Antibody replacements against a DNA ligase BRCT domain

The target, the BRCT domain of Roseiflexus sp. DNA ligase: SRGNALAGKTFVITGTLPSMSREEASALITAHGGKVSGSVSKKTDYLVIGAEPGGTKFAKAQELGIPMIDEAGLLALIGSGRTADDQATPA

The starting antibody Fv: VH: EVQLVESGGGLVQPGGSLRLSCAASGFTISDYDMSWVRQAPGKGLEWVATIYKTIRQTYYLDSVKGRFTISRDSSKNTLYLQMNSLRAEDTAVYYCAPIEQSRFEYWGQGTLVTVSS VL: DIQMTQSPSSLSASVGDRVTITCKASQNIDKYLAWYQQKPGKAPKTLIYLASKLETGVPSRFSGSGSGTDFTLTISSLQPEDFATYFCLQINPSSSTFGQGTKVEIK

The site spans a helical stretch from Phe58 to Glu63, the strand residue Ile49, and the loop residues Gly50, Pro53, Thr56 and Met68 to Asp70. Target residues have no prefix, while H: and L: mark the antibody's heavy and light chains, each numbered sequentially. All structures and binding outcomes here are computed estimates, and none has been measured.

Each mutant is built on and compared with the template, the best design so far. The first template is the starting Fv, which has no reliably modelled pose.

Q: What does L:K31R do in CDR-L1?

A: The predicted effect is negative. Arginine keeps the positive charge, but neither version docks convincingly, so contacts offer no explanation.

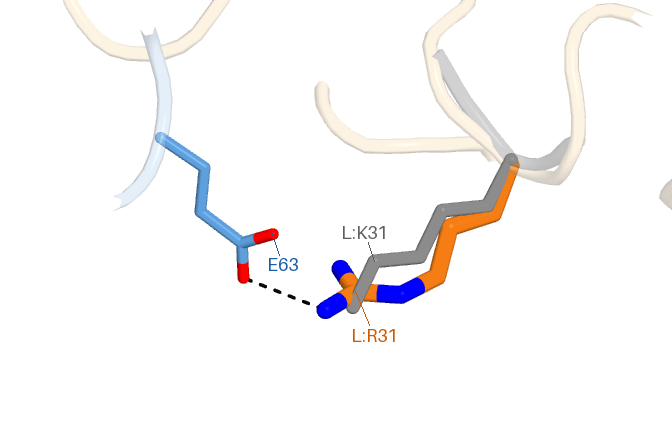
L:K31R near Glu63, with the old side chain gray, the new one orange and the target blue. These views use one predicted model apiece and draw its polar contacts as dashes; the description keeps to bonds found in a majority of the models.

Q: How does H:S102L/L:Y32Q, in CDR-H3 and CDR-L1, fare?

A: It comes out behind in the prediction. A small polar side chain turns hydrophobic and an aromatic ring becomes an amide, with the pose still unsettled.

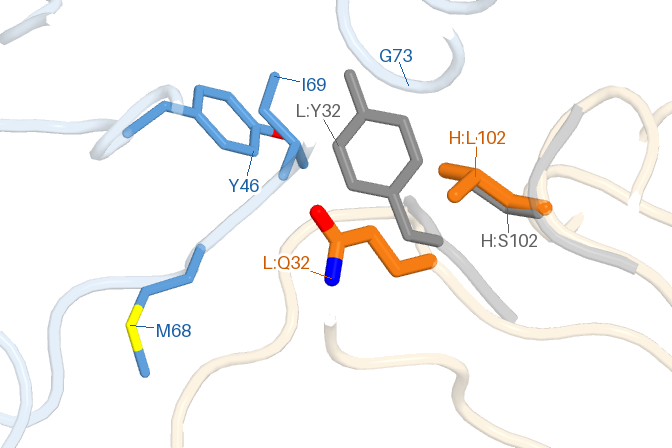
H:S102L/L:Y32Q with Tyr46, Met68, Ile69 and Gly73.

Q: What about H:S102T/L:Y32K?

A: This pair is predicted to bind worse. Threonine keeps the hydroxyl and lysine adds a charge, but no dependable interface appears.

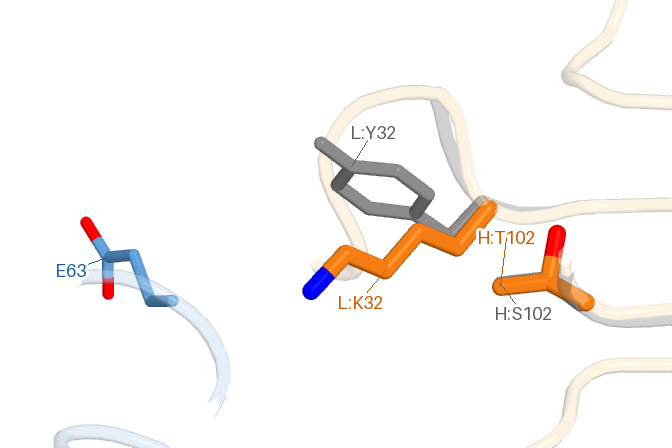
H:S102T/L:Y32K near Glu63.

Q: What happens with L:Y32Q alone?

A: It is predicted to be deleterious. The tyrosine may be worth keeping, although the uncertain pose cannot show why.

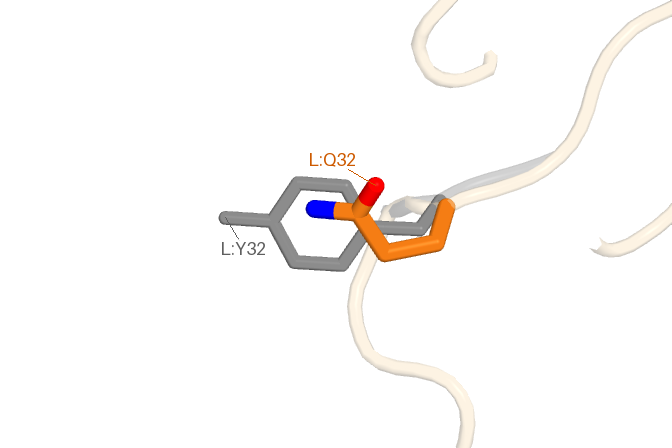
L:Y32Q, with no target residue close enough to draw.

Q: What is the effect of H:D33M/H:S102F, in CDR-H1 and CDR-H3?

A: It is expected to reduce affinity. Two polar side chains become larger and hydrophobic, and the Fv still finds no clear placement.

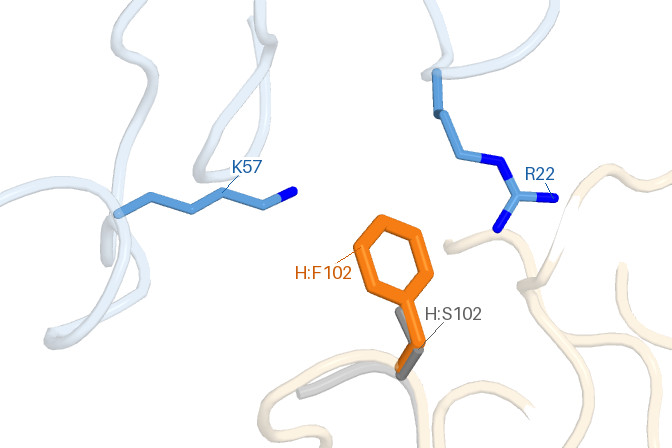
H:S102F with Arg22 and Lys57.

Q: How does H:S102N compare?

A: It comes out ahead in the prediction and becomes the template. A credible pose emerges, with H:Asn102 lying against Gln62 and Glu63 and hydrogen bonding to Gln62 and the backbone of Ala59 and Glu63. An amide reaches farther than serine's hydroxyl and both donates and accepts hydrogen bonds, which probably suits this polar part of the helix.

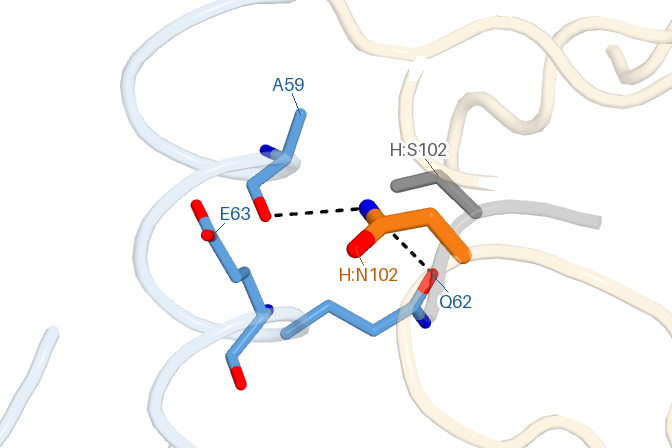
H:S102N with Ala59, Gln62 and Glu63.

Q: What follows from H:S30R/L:P93F, in CDR-H1 and CDR-L3?

A: The predicted effect is strongly positive, and both replacements are carried forward. L:Pro93 touched Pro53 and Phe58, and the phenylalanine also reaches Ile49, covering more of this hydrophobic patch. Nearby, H:Thr54 gains a hydrogen bond to the Met68 backbone and H:Ile55 settles against Met68. Neither residue at H:30 holds a steady target contact, so the ring is the likelier cause, though this pair cannot establish that.

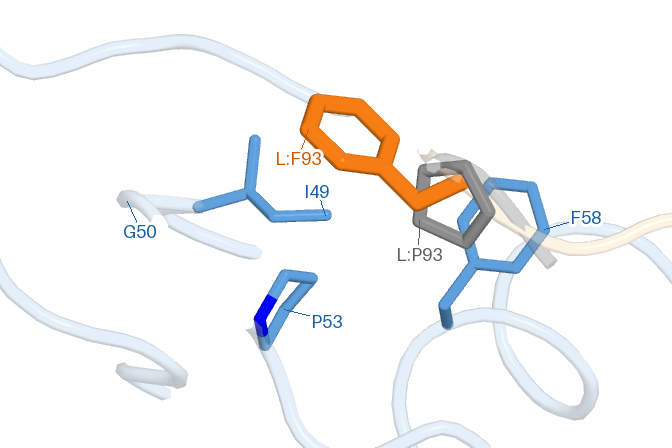
L:P93F with Ile49, Gly50, Pro53 and Phe58.

Q: What does H:N102D/L:F93Y do?

A: It is predicted to bind far worse, and the pose is no longer trustworthy. Aspartate lacks asparagine's hydrogen bond donor and would put negative charge near Glu63, while tyrosine brings a hydroxyl to the hydrophobic patch. Either could be responsible.

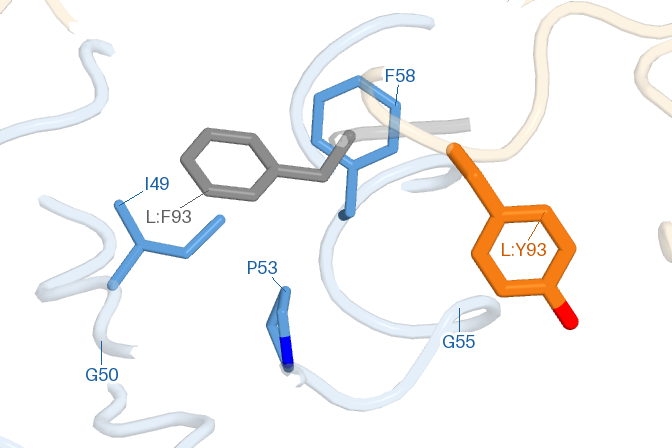
L:F93Y with Ile49, Gly50, Pro53, Gly55 and Phe58.

Q: How does L:F93V fare?

A: It comes out behind in the prediction. Valine still meets Ile49, Pro53 and Phe58, and L:Tyr32 gains contact with Thr56. The smaller side chain presumably fills the patch less completely.

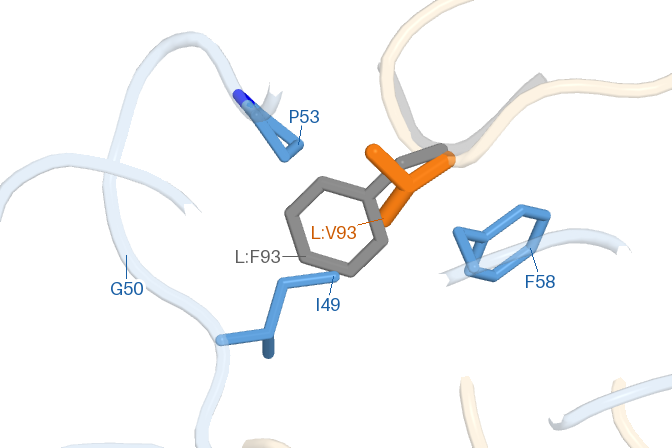
L:F93V with Ile49, Gly50, Pro53 and Phe58.

Q: And L:F93W?

A: The predicted effect is negative. Tryptophan keeps phenylalanine's partners and adds Met68, but the pose moves. H:Thr54 trades its hydrogen bond to the Met68 backbone for simple contact, and H:Ile55 leaves Met68. The larger ring may crowd CDR-H2.

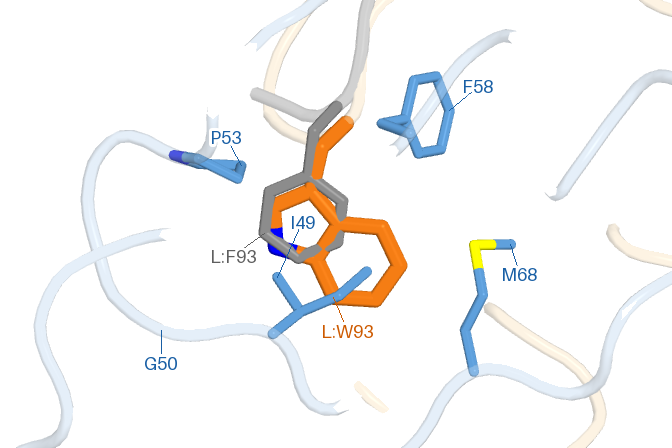
L:F93W with Ile49, Gly50, Pro53, Phe58 and Met68.

Q: What comes of H:T54I/L:I91V, in CDR-H2 and CDR-L3?

A: It is expected to reduce affinity sharply. Lacking threonine's hydroxyl, H:Ile54 loses the Met68 backbone bond and rests against Pro67. L:Ile91 sat against Phe58, whereas the shorter valine only grazes Phe58 and Gln62. The Fv shifts, and a new hydrogen bond from H:Gln57 to Asp70 apparently cannot compensate.

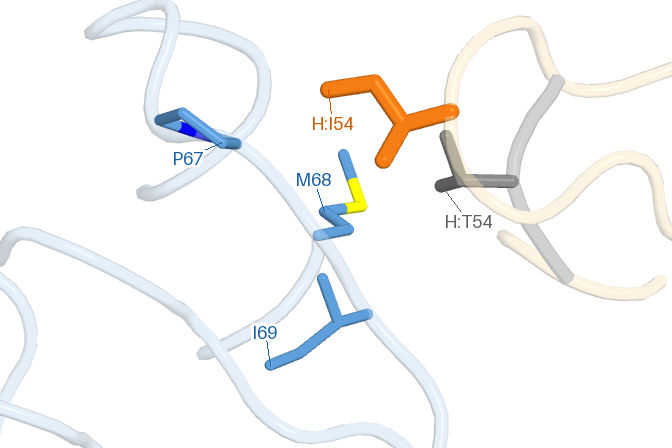
H:T54I with Pro67, Met68 and Ile69.

Q: What is the effect of H:Y52M/H:N102H, in CDR-H2 and CDR-H3?

A: This mutant is predicted to be highly deleterious, with no reliable pose. It removes both the tyrosine ring lying against Phe58 and Met68 and the amide bonded to the helix. Flexible methionine and bulkier histidine may each be poor substitutes.

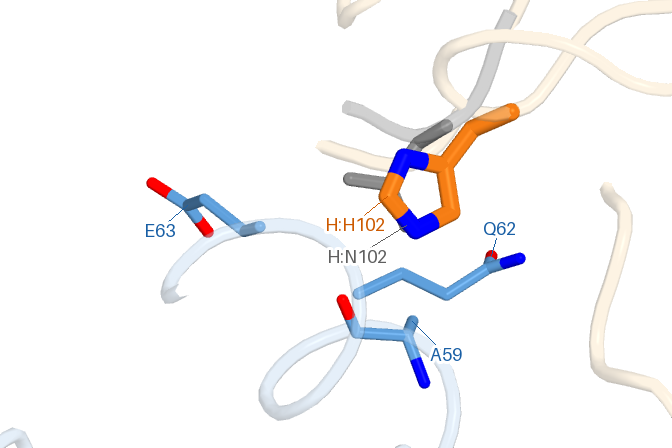
H:N102H with Ala59, Gln62 and Glu63.

Q: How does L:Y32L/L:F93Y compare?

A: It falls far behind in the prediction. L:Tyr32 lay along Ala59, Lys60 and Glu63 and hydrogen bonded to Glu63. Leucine cannot make that bond and touches only Phe58 and Ala59, while L:Tyr93 keeps Ile49 and Phe58 but loses Pro53.

In the altered pose L:Asp30 meets Ala59, but H:Tyr52 leaves Phe58, H:Ile99 leaves Gln62, and H:Asn102 loses its bond to the Ala59 backbone. The blame cannot be divided between the replacements.

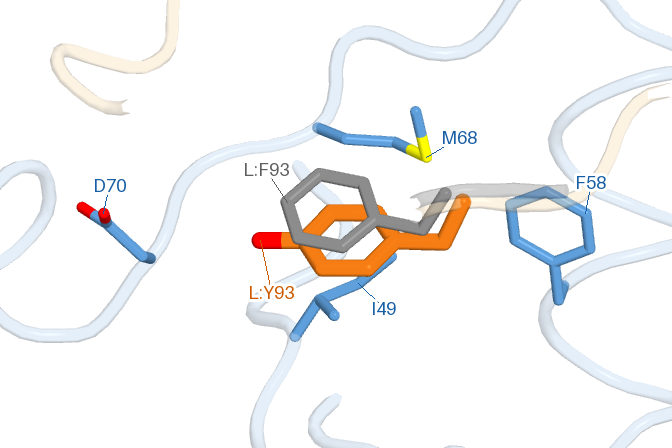
L:F93Y with Ile49, Phe58, Met68 and Asp70.

Q: What happens when L:F93P restores the original proline?

A: The predicted effect is strongly negative. Proline retains Pro53 and Phe58 but misses Ile49, and the Fv repositions, with H:Asp33 now hydrogen bonding to Gln62. Since H:Arg30 is still present, this isolates phenylalanine as a major contributor to the earlier gain.

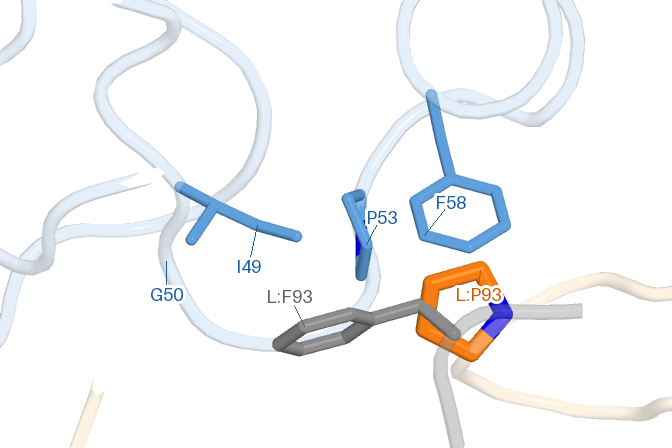
L:F93P with Ile49, Gly50, Pro53 and Phe58.

Q: What does H:I99L/L:N92H do, in CDR-H3 and CDR-L3?

A: It is predicted to bind much worse, and the docking becomes uncertain. In the template, H:Ile99 rests on Gln62 and L:Asn92 just brushes Gly55 and Phe58. Histidine might fit poorly there, but the two replacements are not separated.

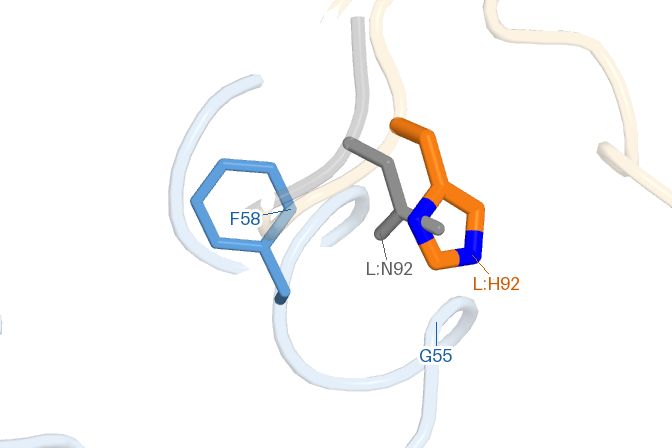
L:N92H with Gly55 and Phe58.

Q: And H:T54N/H:I99L?

A: This pair is predicted to be beneficial and becomes the template. H:Leu99 keeps the contact with Gln62, while H:Asn54 gives up the Met68 backbone bond and only skims Met68, Ile69 and Asp70. H:Ile55 also leaves Met68, and H:Asn102 loses its bond to Gln62.

These contacts do not explain the gain, and neither replacement can claim it alone. The result does suggest that the threonine's bond is dispensable and that histidine was the problem in the previous mutant.

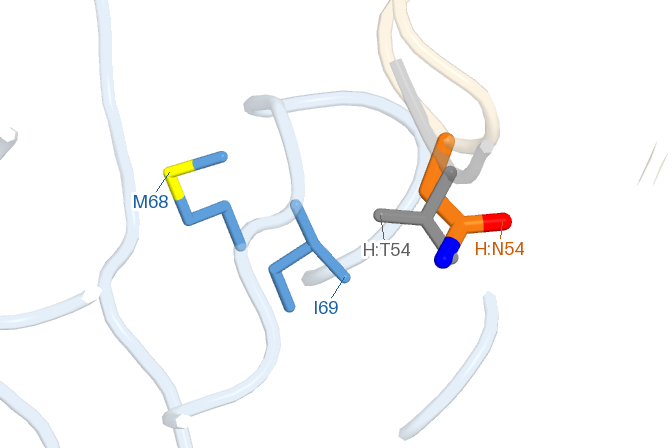
H:T54N with Met68 and Ile69.

Q: How does H:Y52M/L:L50M, in CDR-H2 and CDR-L2, fare?

A: It is expected to reduce affinity greatly. The methionines keep the old partners, Phe58 and Met68 for H:52 and Glu63 for L:50, yet the pose changes. H:Tyr59 gains contact with Pro53 and a bond to the Gly50 backbone, and H:Leu99 reaches Phe58. However, the H:Arg56 backbone loses its bond to Asp70, and H:Asn102 loses its bond to the Glu63 backbone. Flexible side chains may hold the orientation less well than the ring and branched chain they replace.

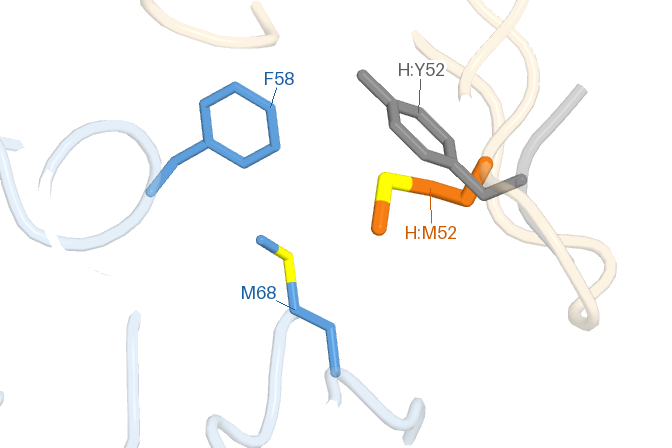
H:Y52M with Phe58 and Met68.

The best design overall is H:S30R/H:T54N/H:S102N/H:I99L/L:P93F, which has a confidently modelled interface and is predicted to bind far better than the start.

Its sequence: VH: EVQLVESGGGLVQPGGSLRLSCAASGFTIRDYDMSWVRQAPGKGLEWVATIYKNIRQTYYLDSVKGRFTISRDSSKNTLYLQMNSLRAEDTAVYYCAPLEQNRFEYWGQGTLVTVSS VL: DIQMTQSPSSLSASVGDRVTITCKASQNIDKYLAWYQQKPGKAPKTLIYLASKLETGVPSRFSGSGSGTDFTLTISSLQPEDFATYFCLQINFSSSTFGQGTKVEIK

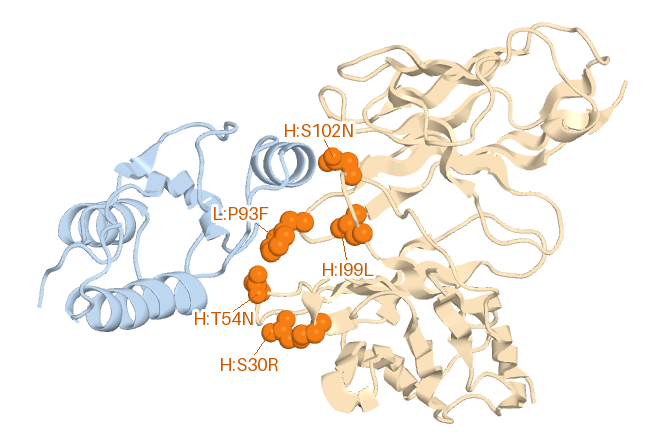
The final complex, with the target pale blue, the antibody pale orange and the changed side chains as orange spheres.

On this target, the predictions favor close hydrophobic cover of the patch around Phe58. Phenylalanine at L:93 spans Ile49, Pro53 and Phe58, and is preferred to valine, proline or tryptophan. L:Ile91 and the ring of H:Tyr52 also lie against Phe58, with the tyrosine reaching Met68. Beside them, H:Ile55 meets Ile49, Ile69 and Asp70, and the H:Arg56 backbone bonds to Asp70.

Along the helix, the predictions favor a small neutral amide at H:102, bonding to the backbone of Ala59 and Glu63, and an aliphatic side chain at H:99 against Gln62. Glu63 takes a salt bridge from L:Lys31, a hydrogen bond from L:Tyr32 and nonpolar contact from L:Leu50.

They disfavor removing the tyrosine at L:32. Methionine at H:52 or L:50, aspartate or histidine at H:102, isoleucine at H:54, valine at L:91, histidine at L:92 and tyrosine at L:93 also warrant caution, though each was tried only alongside another replacement. Every mutant that shifted the established pose came out behind in the prediction, even when it gained new contacts.